# Swapping residues in a minibinder against an LGI2-like protein

The surface this binder covers on leucine-rich repeat LGI family member 2-like, from Amniota, is an exposed strand edge, with hydrophobic side chains beside it and charged residues around the rim. The 82-residue minibinder lays its first strand along that edge and rests two helices on the neighboring face.

Target: MPGIPVQLLFADEKKCPKSSFQKQVGDRRSHELLNSNSFTIIRDDAFAGLFHLEYLFIEGNKIETISRNAFRGLRDLTHLSLANNHIKALPRDVFSDLDSLIELDLRGNKFECDCKAKWLYLWLKMTNSTVSDVLCVGPPEYQEKKLNDVPSFDYECTTTGIQNHYH

Starting binder: EEIDANFVIILVGKDGEIYVIYDDGIVVRYNPGDNPEIQELLEKLKKLFKELRETDDEEEREEIREEIREVKRELIEAIAEQ

In silico complex, binder last:
């Protein structure tokens, strides 16, 4: 019954031509051809209609961007892996609908541990989910440090008013 | 840019329906029904995640993660053989 809106998984429309789509066959197994080389964006509602998903493994891809509502509605999801992608940051509240989440794997990404990561730092302290260690690739002073080991003071976005006053 | 059939997205629903999406664009949708091999692999996966949650030692956790990775590969192979 649920279909995967596969065009929502791709960032590069040039690599997902509609003419490559194959129809499903049989009730046990089907396949669809998307003619895509890589996944770089997970867009809003990428998994719409799959509200009974328990496990979602998106590993070893080239994901750079995840839209804020990419996981909207996945209230039964217990295990999410985004390991070994190219994620530098996650949008605020991206996990807000994941009420059943038990395990989250964010290892092997490109996280920048600066003030824009404050919400993730706070979320990781409050979640009951088991979350793999998140290693920073930047800024340079925190390279290879765990996101949770960066001093909480450095996640304060104290640029409120400062940028406006200088320029 | 790398074109490789090793890029895999695996989705498992509560009813046991499985989707495997490959980086070449192939989407395999599989409904195991009462297939005992697939059901056994899904139960093994669930057991390994429970063991992972109950294990504190990082070295032991990494060993369990390797077993999980192996079960994921076996699941994909079993589905492909259907």
């Amino acid at each position: 019954m649920p279909g995967i809106p596969v065009q929502l998984l791709f960032a590069d429309e040039k690599k997902c031509p509609k003419s490559s789509f194959q129809k499903q066959v049989g009730d046990r197994r089907s396949h669809e051809l998307l003619n895509s080389n890589s996944f770089t964006i997970i867009r809003d509602d990428a998994f719409a209609g799959l509200f009974h998903l328990e496990y979602l493994f998106i590993e070893g891809n080239k994901i750079e961007t995840i839209s804020r509502n990419a996981f909207r509605g996945l209230r039964d999801l217990t295990h999410l892996s985004l390991a070994n992608n190219h994620i530098k940051a996650l949008p605020r509240d991206v996990f807000s609908d994941l009420d059943s989440l038990i395990e989250l794997d964010l290892r092997g990404n490109k996280f920048e541990c600066d003030c824009k990561a404050k919400w993730l730092y706070l979320w990781l302290k409050m979640t009951n989910s088991t979350v793999s260690d998140v290693l920073c690739v930047g800024p340079p002073e925190y390279q290879e440090k765990k996101l949770n080991d960066v001093p909480s003071f450095d996640y304060e976005c104290t640029t409120t008013g400062i940028q406006n006053h200088y320029h | 840019e790398e074109i490789d059939a090793n890029f895999v997205i695996i989705l498992v629903g509560k009813d046991g329906e499985i989707y495997v999406i490959y980086d070449d664009g192939i989407v395999v949708r599989y409904n195991p029904g009462d297939n005992p091999e697939i059901q056994e692999l899904l139960e093994k996966l669930k057991k390994l995640f429970k063991e992972l949650r109950e294990t504190d030692d990082e070295e032991e956790r990494e060993e369990i993660r390797e077993e999980i990775r192996e079960v994921k590969r076996e699941l994909i192979e079993a589905i492909a053989e259907q």

All structures and binding effects here come from computation, not from experiment.

## Trial 1: I10Y and G25L

With I10Y and G25L, predicted affinity decreases sharply. Binder I10, in the first strand, forms a backbone hydrogen bond with target F57 and lies against its ring, while G25, in the third strand, grazes target L34 and N35. The variant has no reliable docking model, so its contacts are unknown. Both swaps add bulk and either could be responsible, so neither is kept.

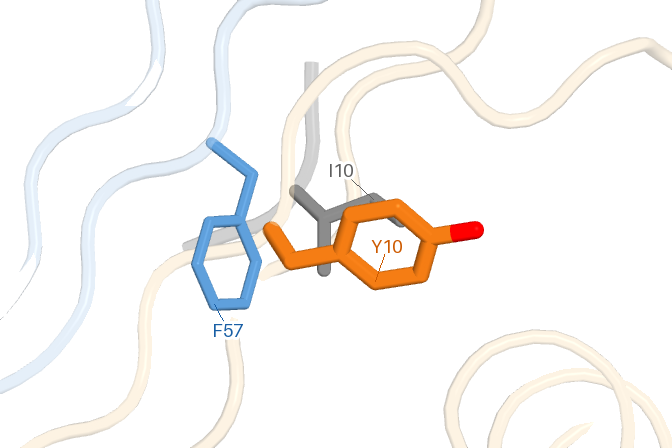
I10Y beside target F57, with the old side chain in gray, the new one in orange and target residues in blue. These views use one predicted model apiece and draw its polar contacts as dashes; a bond that most other predictions lack is treated as absent in the text.

## Trial 2: I79L

I79L is predicted to be neutral. This position in the binder's second helix has no lasting contact with the target as either isoleucine or leucine. The binder settles a little differently, but the starting design stays.

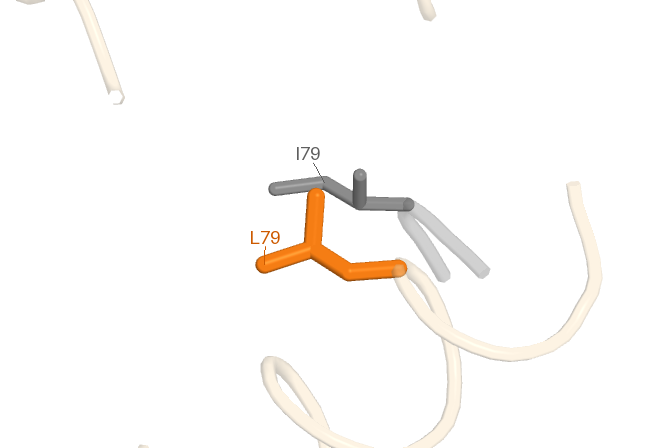
I79L, with the old binder overlaid on the new pose and no target residue near enough to draw.

## Trial 3: G25Y and F49M

Together, G25Y and F49M leave predicted binding about the same. In the binder's first helix, F49 lies against target Y55, F57, H79 and E103, and methionine retains all but E103. Binder Y25 finds no regular partner. As the binder repositions, its F7 meets target L34 and F39, and its R61 pairs with target E103, so gains may offset losses. The pair is dropped.

Tolerance of tyrosine at position 25 hints that I10Y was the trouble in trial 1, without proving it.

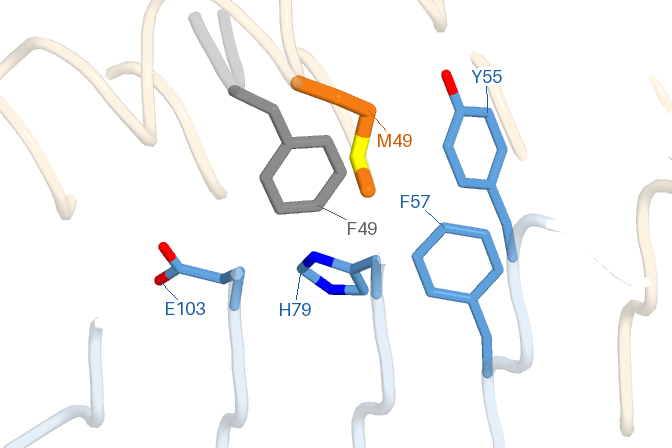
F49M among target Y55, F57, H79 and E103.

## Trial 4: D23P

Predicted affinity increases with D23P. The binder's loop aspartate only brushes target S36 and N37, and proline lightly touches S30, L34, N35 and F39 instead. The binder moves, gaining a salt bridge from its R61 to target E103 while its K14 side chain leaves target H52.

Proline stiffens the loop and removes a charge near hydrophobic target residues, and either effect could help. This becomes the best design so far.

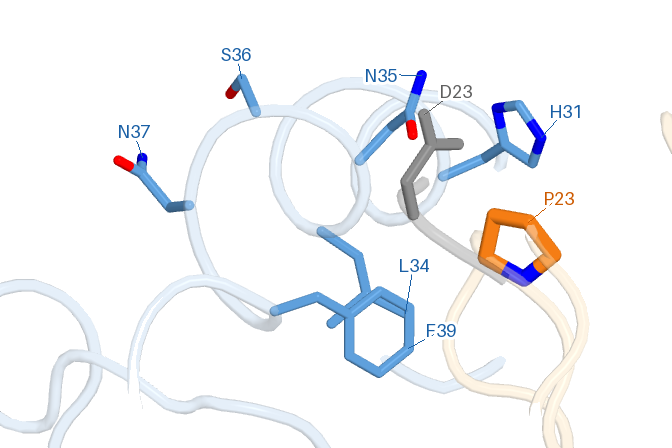
D23P near target H31, L34, N35, S36, N37 and F39.

## Trial 5: E62R

E62R scores above the best design so far. Binder E62, in the second helix, forms a salt bridge with target R107, whereas arginine has no persistent partner. The docking changes, bringing binder I21 against target V6, P23 against target N37 and F49 against target E103.

Giving up the ion pair may allow a better fit elsewhere, since exposed salt bridges often contribute little. R62 joins P23 in the design.

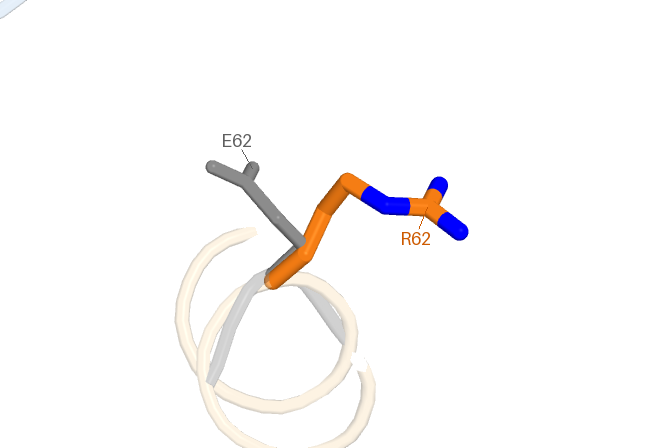
E62R, with the old binder superimposed on the new pose and no target residue within drawing range.

## Trial 6: K72R

The predicted effect of K72R is strongly negative. Binder K72, in the second helix, rests on target F57 and forms a salt bridge with target E59. Arginine does both and presses against E59 too.

The binder is displaced, however. Its L52 and R65 reach target E103, but F7, I21 and F49 lose contact with target G60, V6 and E103, respectively. The broader guanidinium group may fit only at the expense of packing elsewhere. Lysine stays.

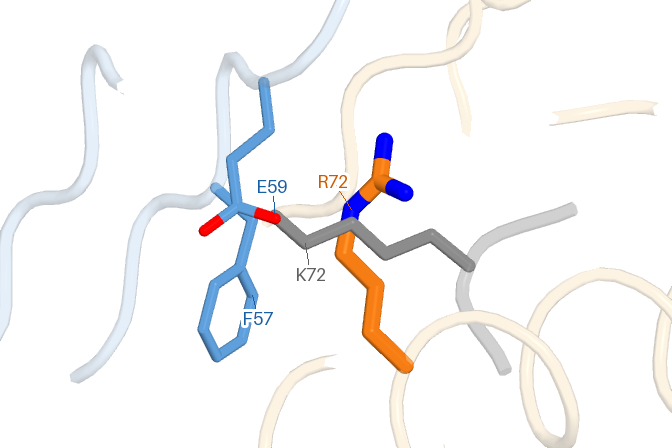
K72R next to target F57 and E59.

## Trial 7: F7P and K72R

Combining F7P with K72R makes predicted binding much weaker. Binder F7, in the loop before the first strand, sits against target L34 and G60, while proline merely skims target N37 to F39 and E59 to N61. Binder R72 again engages target F57 and E59, and binder I21, P23 and F49 lose contacts as the fit changes.

K72R alone already scores far lower, so proline's own effect is unclear. Both swaps are discarded.

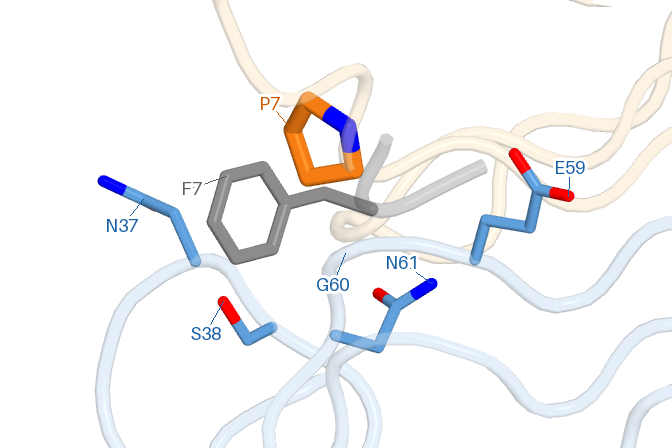
F7P alongside target N37, S38, E59, G60 and N61.

## Trial 8: R65D

R65D is predicted to be deleterious. Binder R65, in the second helix, lies against target R107 despite their shared positive charge. Aspartate turns that into a salt bridge, but the side-chain packing goes, as does contact between binder L45 and target Y55.

Arginines can stack, and that contact may be worth more here than opposite charges. R65 is retained.

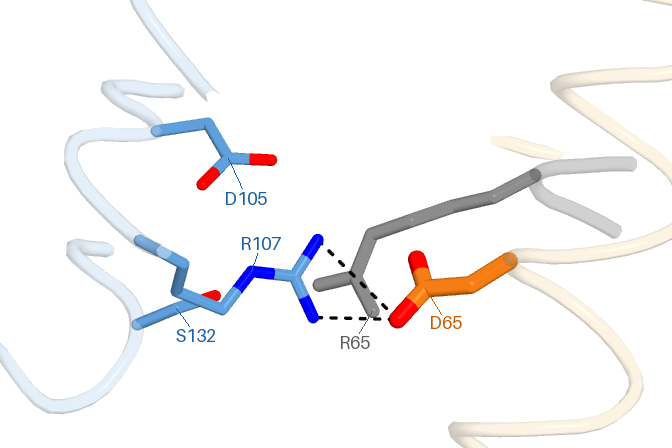
R65D near target D105, R107 and S132.

## Trial 9: R53Y

R53Y scores far below the best design so far. From the binder's first helix, R53 leans on target I102, whereas tyrosine only grazes target T130. Binder R65 gains a salt bridge to target E103, but binder F7 and L45 part from target G60 and Y55.

Arginine's flexible hydrocarbon stem probably covers I102 in a way the rigid ring cannot. The swap is not kept.

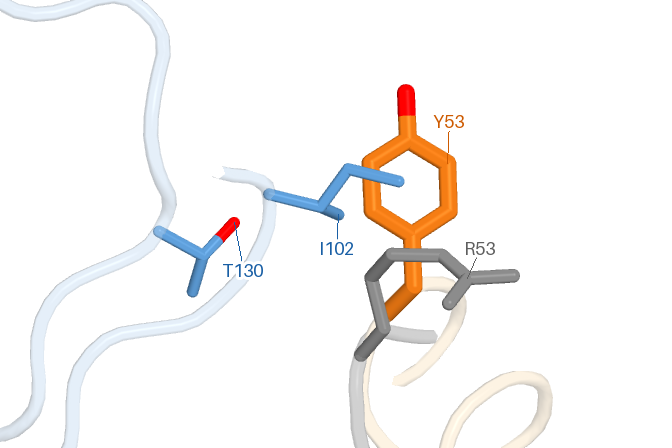
R53Y with target I102 and T130.

## Trial 10: N6Q and A80V

Predicted affinity decreases steeply with N6Q and A80V. Binder N6, in a loop, brushes target E59 and G60, and A80, in the second helix, nestles against target V25. Neither larger replacement holds a contact.

Binder F7, V8 and K14 gain interactions, but binder F49 separates from target F57. That loss may be costly, though it cannot be assigned to either swap. Both are dropped.

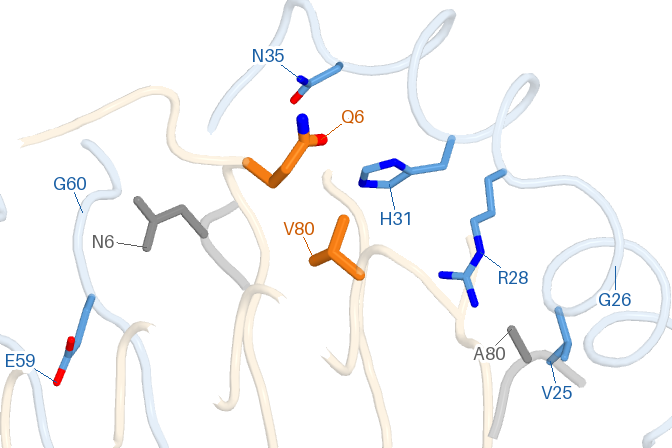
N6Q and A80V, with target V25, G26, R28, H31, N35, E59 and G60.

## Trial 11: E81R

For E81R, the predicted effect is large and negative. Neither side chain, at the end of the binder's second helix, engages the target consistently. The binder does move, but the contacts do not explain the drop. E81 stays.

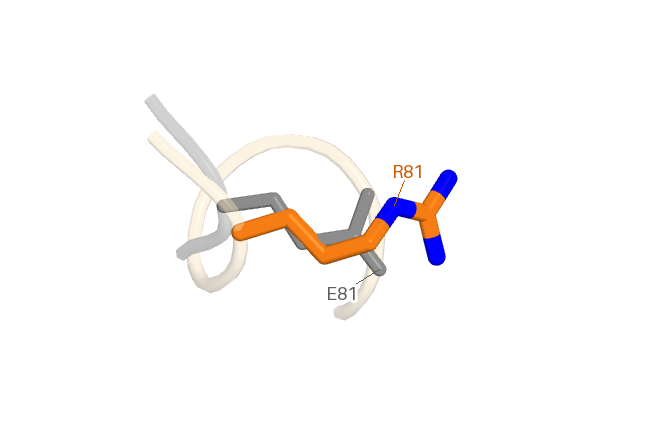
E81R, with the old binder aligned to the new pose and no target residue close enough to show.

## Trial 12: I26V and I79V

Predicted binding is stronger with I26V and I79V. Binder I26, in the third strand, lightly touches target F21, and valine has no regular contact in this model. Position 79 remains free of the target, while binder F7 and F49 lose target G60 and E103.

These contacts do not account for the gain, and neither swap is tested alone. Both are carried forward.

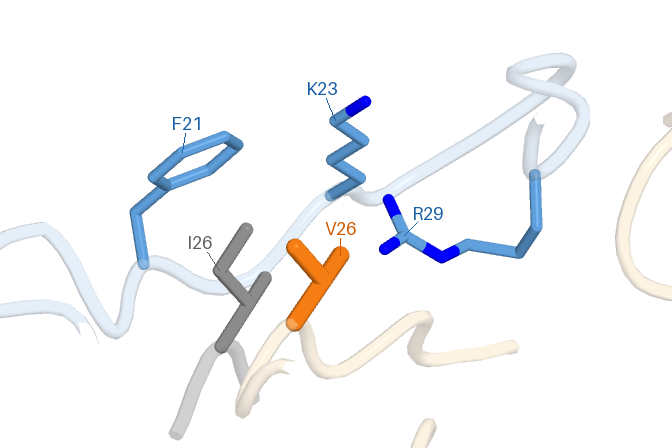
I26V near target F21, K23 and R29.

## Trial 13: V12I and G13S

V12I with G13S is predicted to be beneficial. Both lie in the binder's first strand. Like valine, I12 makes backbone hydrogen bonds with target E54 and Y55 and rests on the Y55 ring. Like glycine, S13 skims target H52, L53 and E54.

With the partners unchanged, isoleucine may cover the ring more fully, or serine may steady the strand. The pair enters the best design so far.

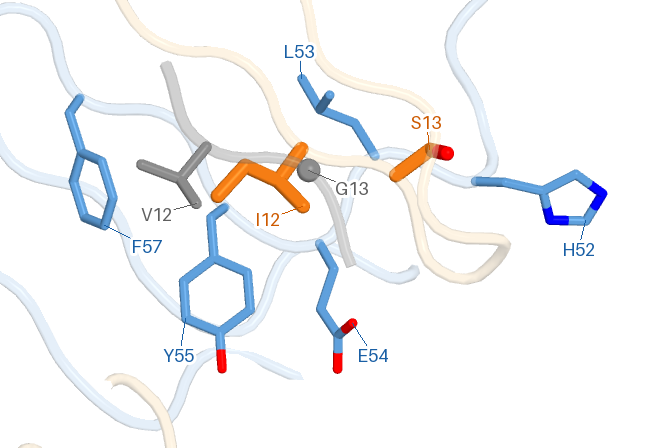
V12I and G13S along target H52, L53, E54, Y55 and F57.

## Trial 14: V8N

V8N makes little difference to predicted affinity. This binder loop position has only glancing contact with target F57 and E59 either way, which may explain why polarity matters little. A change in docking takes binder P23 off target N37. Valine stays.

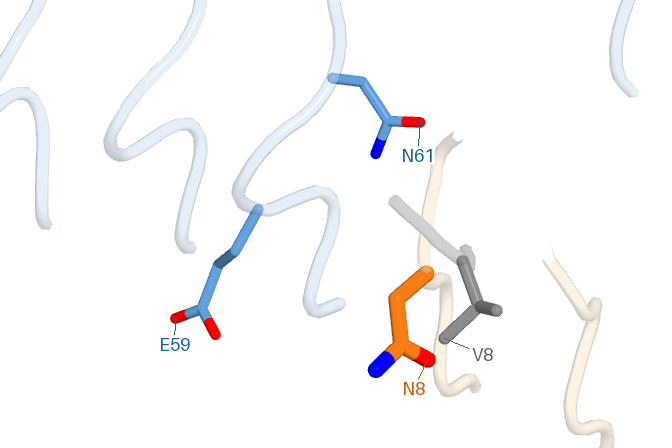
V8N beside target E59 and N61.

## Trial 15: D15E

D15E scores about level with the best design so far. The binder's loop aspartate has no stable partner, while the longer glutamate reaches target H52, touching it and forming a hydrogen bond. Water probably competes for that bond, leaving little net gain. The swap is not kept.

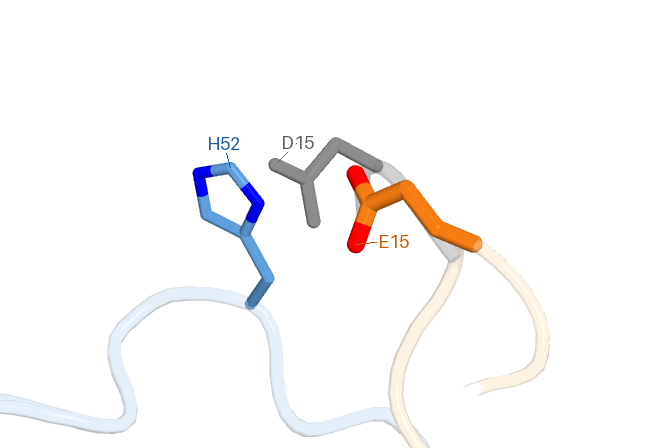
D15E next to target H52.

## What this target wants from a binder

The best design overall comes from trial 13 and carries V12I, G13S, D23P, I26V, E62R and I79V. Its predicted binding is much stronger than the start's, and its interface is modelled with confidence.

Final binder: EEIDANFVIILISKDGEIYVIYPDGVVVRYNPGDNPEIQELLEKLKKLFKELRETDDEEERREIREEIREVKRELIEAVAEQ

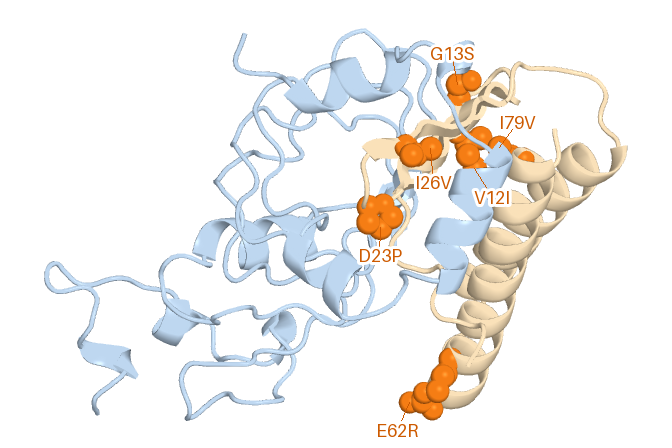
The final complex, with the target in pale blue, the binder in pale orange and side chains that differ from the start as orange spheres.

The predictions favor backbone pairing from binder I10, I12 and K14 to the target edge between H52 and F57, with binder K14 also forming a salt bridge to target D76. Aliphatic side chains line this strand: I9 meets target F39 and I58, L11 meets target F47, L53 and L56, and I10 and I12 cover target F57 and Y55. Hydrophobic binder residues at 45 and 49 cover those same rings from the first helix.

Around that core, the models favor proline at binder position 23, lysine at 72 against target F57 and E59, and long arginines at 53 and 65 against target I102 and R107. Binder F7 lies on target L34 and G60, and in the final model Y22 and V26 rest on target F21.

The swaps to avoid, by these predictions, are K72R, R53Y, R65D and E81R, along with the pairs I10Y/G25L and N6Q/A80V. Acidic partners for target R107 are also disfavored: at both binder positions 62 and 65, arginine scores above the residue that makes the salt bridge.